A two-helix minibinder against a DUF2493 domain-containing protein

The starting design was a 63-residue minibinder, two helices joined by a loop, and the model could not settle on how it sat against its target, a DUF2493 domain-containing protein from unclassified Caudoviricetes. All structures and outcomes here were predicted by a structural model, and none was verified by experiment.

Target sequence: MKRLLITGSRHTVDMKTIEHRLAHEFEEHPDAVLVHGGAAGADNIAGYIWFEFGGNVEVHYANWDQYGKAAGNIRNQEMVDLGAYLCLAFPMKQSTGTFDCIKRADKAGIPVETIMLGR

Starting binder sequence: SEEEEILKAQLLEYYEMAGELDAEPEADTGDSEEAIKKRAEKKAVIKTIQKLKIDIKEVRAAQ

Computed backbone of the complex, before any changes:
């Protein structure tokens, strides 16, 4: 099972940039499972696009009830621990949570491609 | 198909709801009645998303 890890800004509305990059990836790896954290913005946009293409999507929601403010970081590590062939990151300048996931993916040896969003 | 397009529009709406409900705790912390209600609402939205994905796959397979 090939996993494509997604992380990105919770504030983006730039569906077109995300779609263009995912369309290319879907052409190369239509059988990949897109993995994301269920956050607003890039996560849910990417998940919707991949599903619309006919791809499989796996979502890992943060457990805010159990872990409080640490839940996002814990969820990020859980996704990275599953392994991925590529991490696509869609940060905006102020995206601290996105950079946490990028750091964890890089430490795990997962290739990371970053597409900086302006909006 | 029309059925698939209706289901996909619903899926997008529910993804937007889930994103709005997925908030890092700050001013709305702890075990307030509002916080408990919001967490239960999120669980229900997530279940609906999973069902919509299944329904869409079934419609696609029937075509």
């Amino acid at each position: 099972m090939k996993r494509l890890l997604i992380t990105g800004s919770r504030h983006t509305v730039d569906m077109k940039t995300i779609e263009h990059r995912l369309a290319h990836e879907f052409e190369e790896h239509p059988d990949a499972v897109l993995v994301h954290g269920g956050a607003a913005g890039a996560d849910n946009i990417a998940g919707y696009i991949w599903f619309e293409f006919g791809g499989n999507v796996e979502v890992h929601y943060a457990n805010w009830d159990q872990y409080g403010k640490a839940a996002g970081n814990i969820r990020n590590q859980e996704m990275v621990d599953l392994g991925a062939y590529l991490c696509l990151a869609f940060p905006m300048k102020q995206s601290t949570g996105t950079f946490d996931c990028i750091k964890r993916a890089d430490k795990a040896g997962i290739p990371v491609e970053t597409i900086m969003l302006g909006r | 198909s029309e059925e698939e397009e209706i289901l996909k529009a619903q899926l997008l709406e529910y993804y937007e709801m889930a994103g709005e409900l997925d908030a890092e705790p700050e001013a709305d912390t702890g075990d307030s009645e509002e916080a408990i209600k919001k967490r239960a609402e999120k669980k229900a939205v997530i279940k609906t998303i999973q069902k919509l994905k299944i329904d869409i796959k079934e419609v696609r397979a029937a075509q």

Each variant was made from the best design so far, called the parent, and compared with it.

With tyrosine 15 changed to glutamine, predicted binding was better than that of the parent. The binder now took a defined position, with Gln15, in its first helix, making a backbone hydrogen bond to the target's Asn44. A slimmer polar residue may have let the helix settle where a bulky ring could not. The edit was carried forward.

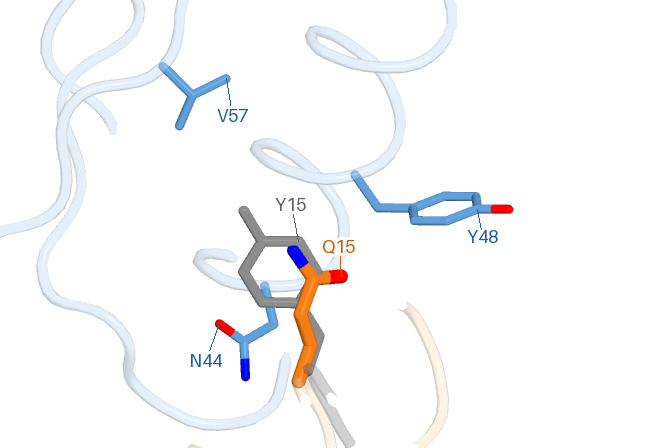
Tyrosine 15 to glutamine, with the old side chain in gray, the new one in orange, and target residues Asn44, Tyr48 and Val57 in blue. Each close-up shows one of several predicted models, with close polar atoms joined by dashes; the description keeps to bonds found in a majority of the models.

Taking on lysine 8 to serine and arginine 39 to leucine resulted in a large predicted loss of binding. In the parent, Lys8 on the first helix formed a salt bridge with the target's Glu52, and Arg39 on the second lay against the target's Asp65. The variant had no reliable placement. Removing positive charges beside acidic residues was a plausible cause, though the edits could not be judged separately.

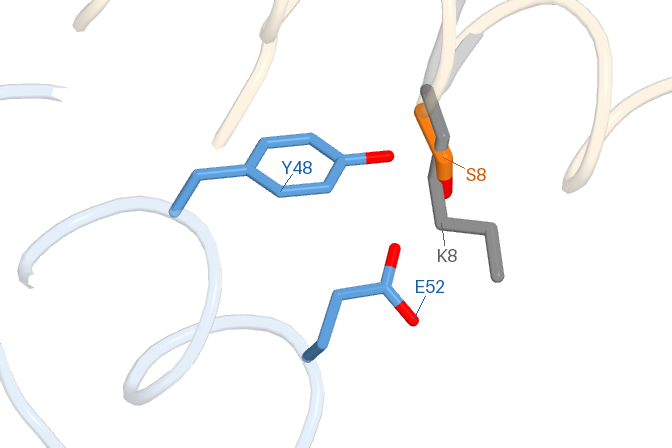
Lysine 8 to serine, with target residues Tyr48 and Glu52.

According to the model, isoleucine 56 to phenylalanine likely diminished binding. Ile56, late in the second helix, had rested against the target's Phe51, and after the edit the binder's position became uncertain. Aromatic rings often pair well, but this site may have lacked room for another.

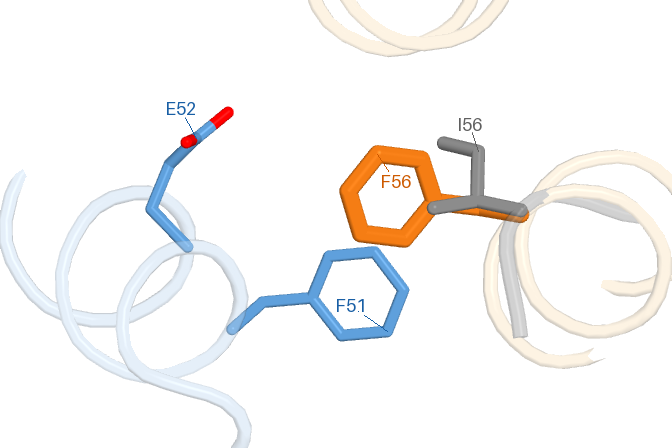
Isoleucine 56 to phenylalanine, with target residues Phe51 and Glu52.

Relative to the parent, leucine 12 to serine with alanine 23 to glutamate made the modelled interaction far weaker. Both sat in the first helix, where Leu12 had packed against the target's Tyr48 and Ala23 had grazed its Trp64. The variant no longer docked convincingly. Lost hydrophobic packing, the added charge, or both could have been responsible.

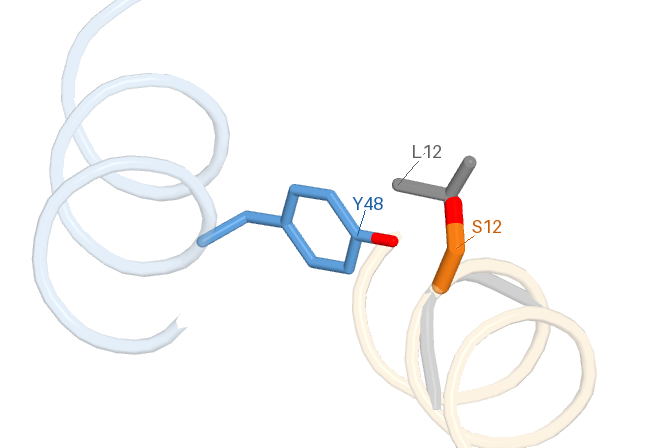
Leucine 12 to serine, with target residue Tyr48.

After lysine 57 to tryptophan, computed binding was far worse than the parent's. Lys57, on the second helix, had leaned on the target's Phe51, a reminder that lysine offers a hydrocarbon stem as well as a charge. The large, rigid indole perhaps could not fit in its place, and no dependable arrangement emerged.

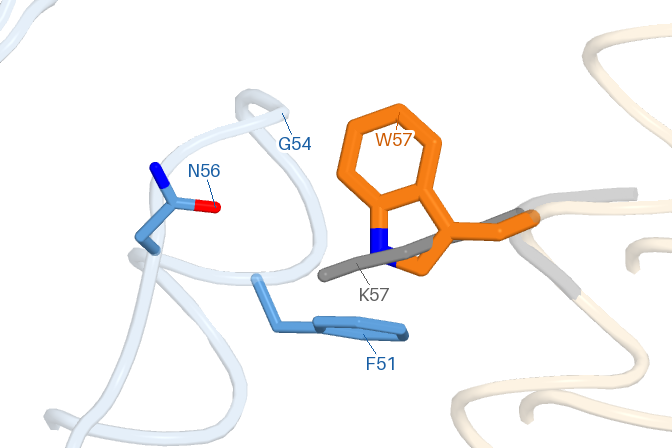
Lysine 57 to tryptophan, with target residues Phe51, Gly54 and Asn56.

When the binder took on lysine 42 to tyrosine, the result was a predicted improvement in binding. Lys42, on the second helix, had hydrogen bonded to the backbone of the target's Ala62. Tyr42 instead packed against the target's Tyr61 and Trp64, suggesting that this aromatic patch suited a ring. Elsewhere, the binder's Arg39 reached Trp64, and its Lys43 and Arg60 gained salt bridges to the target's Asp65 and Glu52, respectively. The binder's Asp22 lost a backbone hydrogen bond to the target's Arg10, and its Glu24 left the target's Lys69. This variant became the parent.

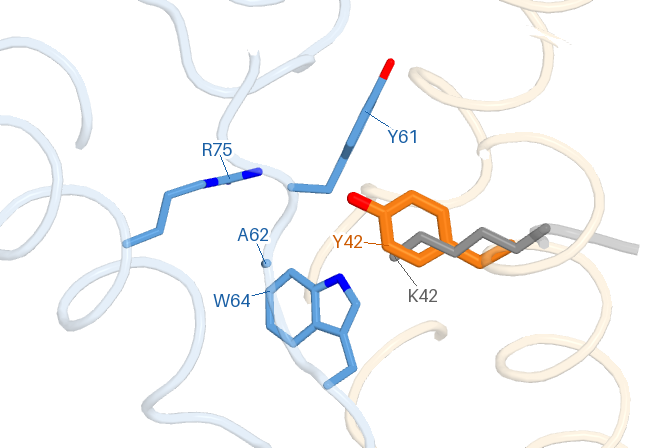
Lysine 42 to tyrosine, with target residues Tyr61, Ala62, Trp64 and Arg75.

From what the model said, tyrosine 42 to arginine likely diminished binding a great deal. Arg42 still lay against the target's Trp64 and hydrogen bonded to the backbone of its Ala62, but packing with its Tyr61 disappeared. So did a salt bridge between the binder's Asp22 and the target's Arg75. A hydrogen bond apparently could not make up for the ring.

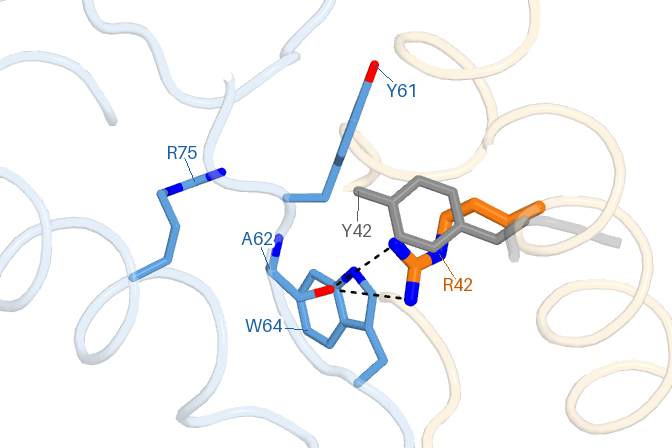
Tyrosine 42 to arginine, with target residues Tyr61, Ala62, Trp64 and Arg75.

Compared with the parent, isoleucine 56 to valine made the predicted interaction weaker. Val56 still met the target's Phe51, but the binder's Leu11 came away from the target's Tyr48. Since both a larger and a smaller side chain had fared worse, isoleucine seemed well matched to the space.

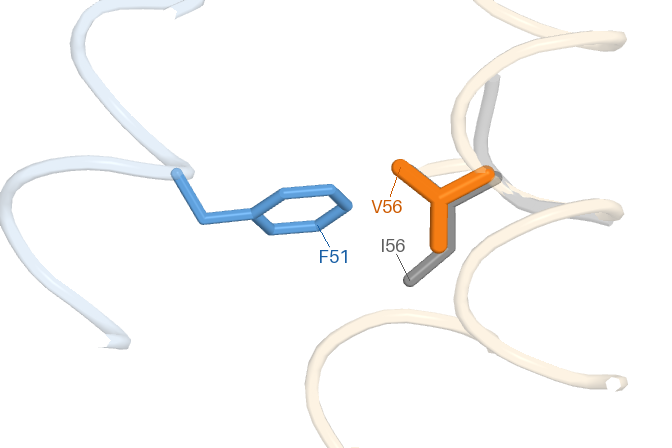
Isoleucine 56 to valine, with target residue Phe51.

With aspartate 28 changed to glutamate, expected binding was on par with the parent's. Asp28, in the loop, had touched the target's Lys69, whereas Glu28 found no lasting partner. The binder's Asp22 regained its backbone hydrogen bond to the target's Arg10. These shifts may have cancelled or mattered little, and the edit was not kept.

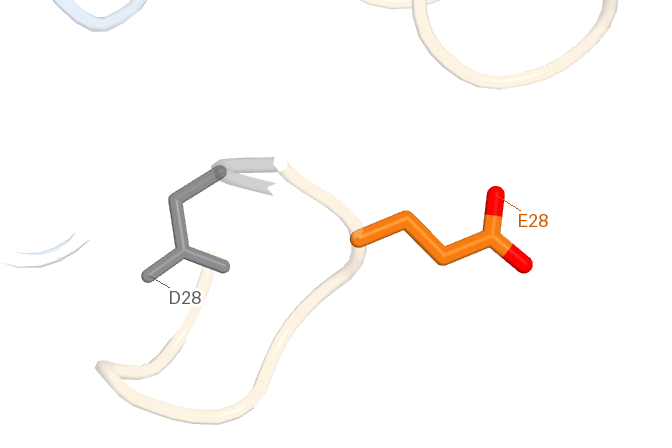
Aspartate 28 to glutamate, with no target residue near enough to be drawn.

Adopting aspartate 28 to asparagine and tyrosine 42 to lysine brought a large loss of computed binding. Asn28 moved from the target's Lys69 to its Trp64, while Lys42 only brushed the target's Tyr61, Ala62 and Trp64. The binder's Asp22 again lost its salt bridge to the target's Arg75. The earlier single edits at position 42 pointed to the missing ring, although a contribution from Asn28 could not be excluded.

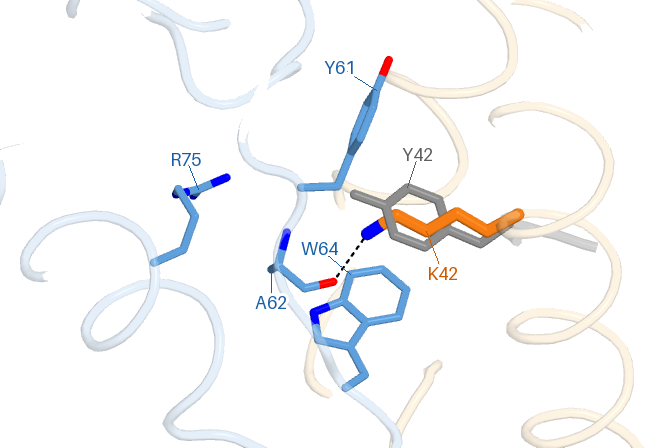
Tyrosine 42 to lysine, with target residues Tyr61, Ala62, Trp64 and Arg75.

By the model's account, aspartate 22 to glutamate likely reduced binding sharply. Asp22, on the first helix, formed salt bridges with the target's Arg10 and Arg75. Glu22 kept them and added packing against the target's Trp64, so the contacts did not explain the result. The longer side chain may have reached the same partners only under strain.

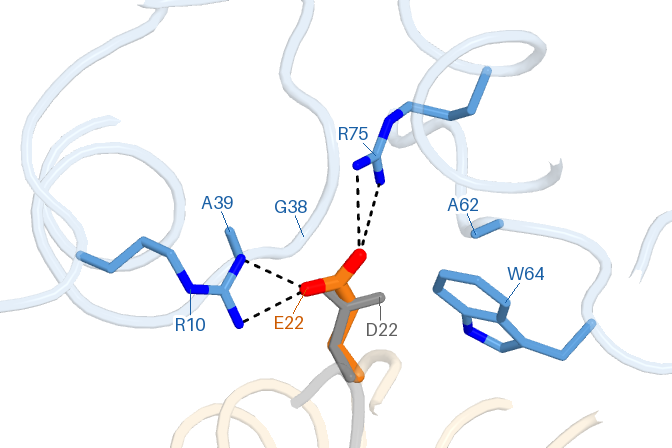
Aspartate 22 to glutamate, with target residues including Arg10, Trp64 and Arg75.

Relative to the parent, lysine 8 to arginine with glycine 19 to glutamate made the predicted interaction much weaker. Lys8 had paired with the target's Glu52, and Gly19, on the first helix, had skimmed the target's Gly38, Ala39, Ala40 and Asn44. The variant could not be placed with confidence. Arginine preserved the charge, so crowding by Glu19 seemed the likelier cause, but neither edit was tested alone.

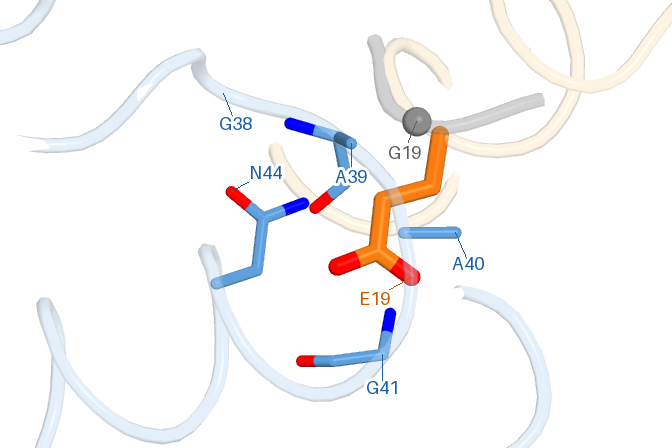
Glycine 19 to glutamate, with target residues Gly38, Ala39, Ala40, Gly41 and Asn44.

Modelled binding after isoleucine 46 to phenylalanine was far worse than that of the parent. Ile46, midway along the second helix, had sat against the target's Tyr61, and the variant lacked a well-defined binding position. As at position 56, a ring may have been too bulky for a site that suited a branched aliphatic residue.

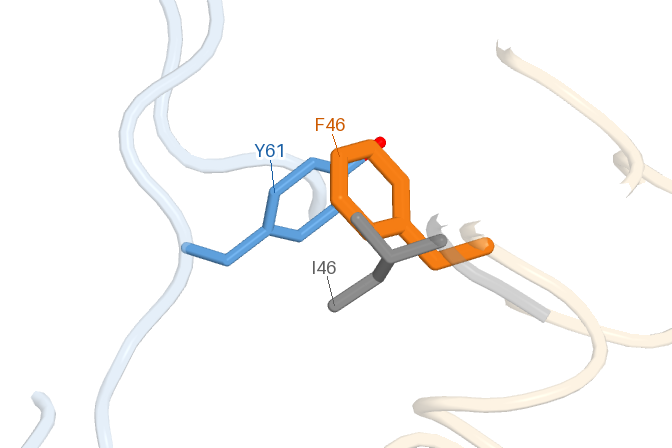
Isoleucine 46 to phenylalanine, with target residue Tyr61.

Taking on proline 25 to leucine resulted in an improvement in predicted binding. Pro25, near the end of the first helix, had made no consistent contact, whereas Leu25 packed against the target's Trp64. The binder's Glu26 also reached Trp64 and formed a salt bridge with the target's Arg10, while its Thr29 met the target's Lys69. Besides adding hydrophobic surface, replacing proline may have freed the backbone to bring these neighbours into place. The edit was kept.

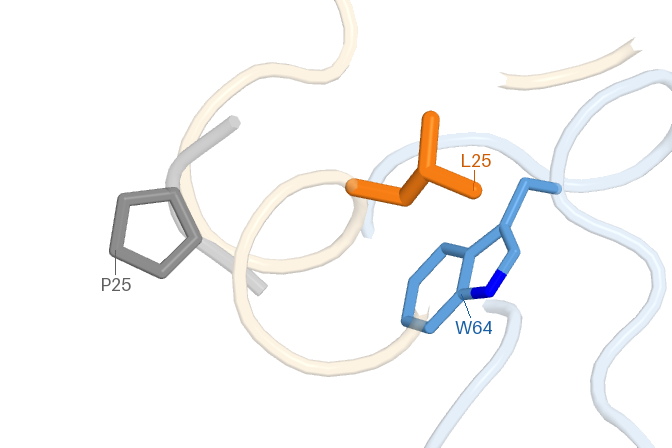
Proline 25 to leucine, with target residue Trp64.

The model indicated that glycine 19 to serine with aspartate 22 to alanine likely diminished binding. Ser19 pressed on the target's Ala40, which glycine had only grazed. In this parent, Asp22 had a hydrogen bond to the target's Trp64 and a salt bridge to its Arg75, while Ala22 retained only a faint touch on Trp64. Losing the carboxylate was a reasonable explanation, but the serine could also have contributed.

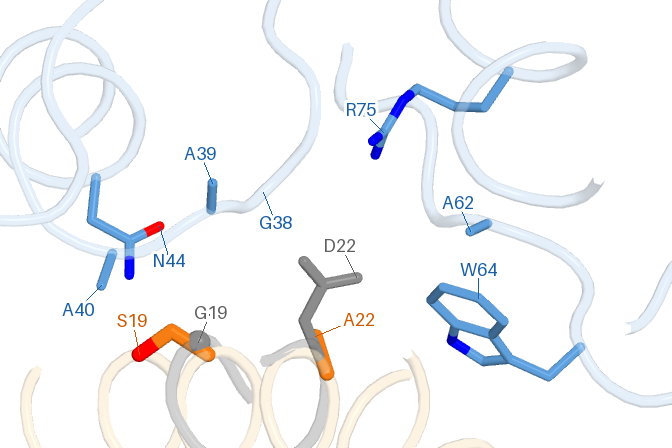
Glycine 19 to serine and aspartate 22 to alanine, with target residues including Ala40, Trp64 and Arg75.

Against the parent, glutamine 50 to glutamate made the computed interaction neither stronger nor weaker. Gln50, on the second helix, had no stable contact, and Glu50 only just reached the target's Tyr61. The position seemed too peripheral for the added charge to matter, and the parent was retained.

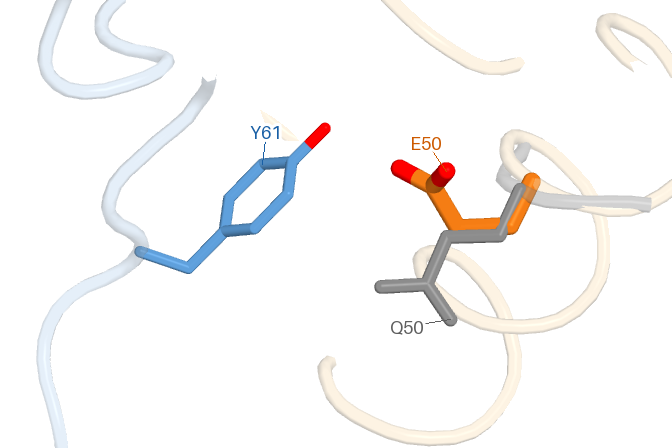
Glutamine 50 to glutamate, with target residue Tyr61.

After alanine 23 to glycine and arginine 39 to lysine, predicted binding was better than the parent's. Ala23 had no persistent contact in this parent, and Gly23 lightly touched the target's Arg10. Lys39 stayed against the target's Trp64 and Asp65, though without arginine's salt bridge to Asp65. The binder's Thr29 gained packing on Trp64, but its Lys53 left the target's Phe51, and its Arg60 lost a hydrogen bond to the Phe51 backbone and a salt bridge to the target's Glu52. The contacts did not readily explain the gain, and neither edit could be credited alone. Both were carried forward.

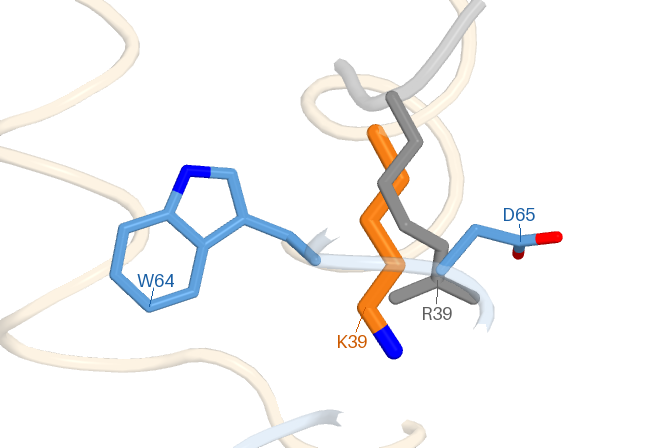
Arginine 39 to lysine, with target residues Trp64 and Asp65.

When the binder took on valine 45 to alanine and lysine 53 to valine, the result was an improvement in modelled binding. Both sat on the second helix, where position 45 had no regular contact before or after. Lys53 had only brushed the target's Val57 and Val59, whereas Val53 packed against its Phe51, and the binder's Arg60 recovered its hydrogen bond to the Phe51 backbone. A compact hydrophobic residue plausibly suited that ring, but alanine also favors helices more than valine does, so either edit could have helped. Both were kept.

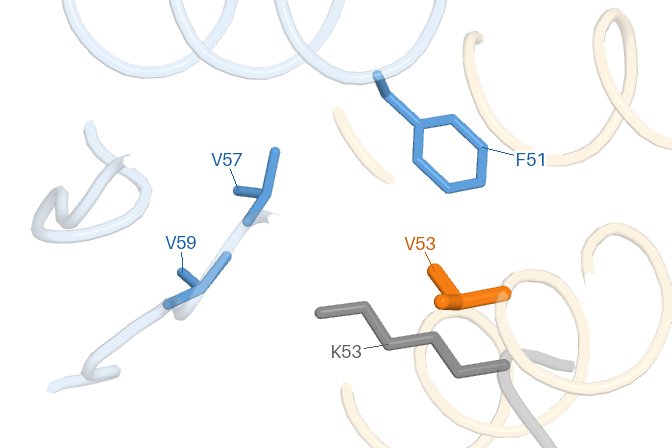
Lysine 53 to valine, with target residues Phe51, Val57 and Val59.

Relative to the parent, lysine 8 to leucine made the predicted interaction weaker. Leu8 packed against the target's Tyr48 and Phe51 but gave up lysine's salt bridge to its Glu52, and the binder's Arg60 stopped packing against Phe51. With position 8 edited alone, the charge pair appeared to be worth more than the added hydrophobic contact. The edit was dropped.

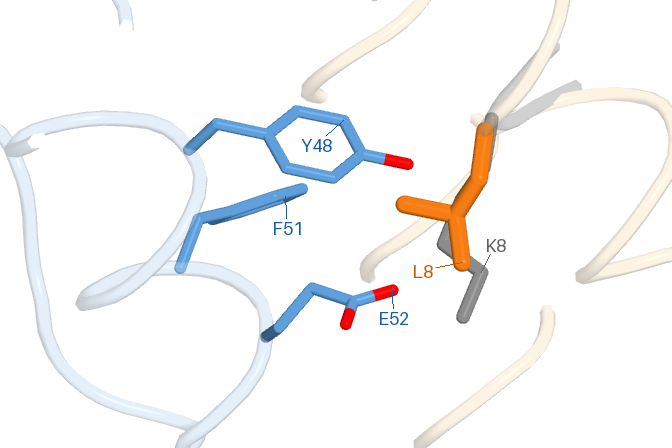
Lysine 8 to leucine, with target residues Tyr48, Phe51 and Glu52.

The best design overall therefore carried tyrosine 15 to glutamine, alanine 23 to glycine, proline 25 to leucine, arginine 39 to lysine, lysine 42 to tyrosine, valine 45 to alanine and lysine 53 to valine. It was predicted to bind far better than the starting design, through a confidently modelled interface.

Final binder sequence: SEEEEILKAQLLEYQEMAGELDGELEADTGDSEEAIKKKAEYKAAIKTIQKLVIDIKEVRAAQ

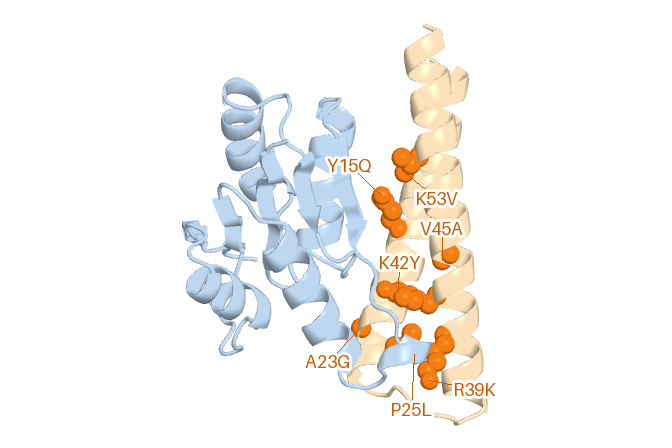
The whole final complex, with the target in pale blue, the binder in pale orange, and side chains that differ from the start as orange spheres.

Taken together, the predictions favored a binder that covered the target's aromatic residues with closely sized side chains and paired the charges around them. On the first helix, that meant lysine at 8 for the target's Glu52, leucines at 11, 12 and 25 for its Phe51, Tyr48 and Trp64, and glutamine at 15 beside its Asn44. Aspartate at 22 paired with the target's Arg10 and Arg75, and glutamate at 26 also met Arg10. In the loop, threonine at 29 lay against the target's Trp64, Gly68 and Lys69. On the second helix, the predictions favored tyrosine at 42 against the target's Tyr61 and Trp64, isoleucine at 46 on its Tyr61, and lysines at 39 and 43 near its Asp65. The binder's Val53, Ile56, Lys57 and Arg60 gathered around the target's Phe51.

The predictions argued against bulky aromatic residues at binder positions 15, 46, 56 and 57, shortening Ile56, lengthening Asp22, proline at 25, a basic residue in place of Tyr42, and removing the charge at 8. Glycine remained the safer choice at 19, although its replacements were only ever tested alongside other edits.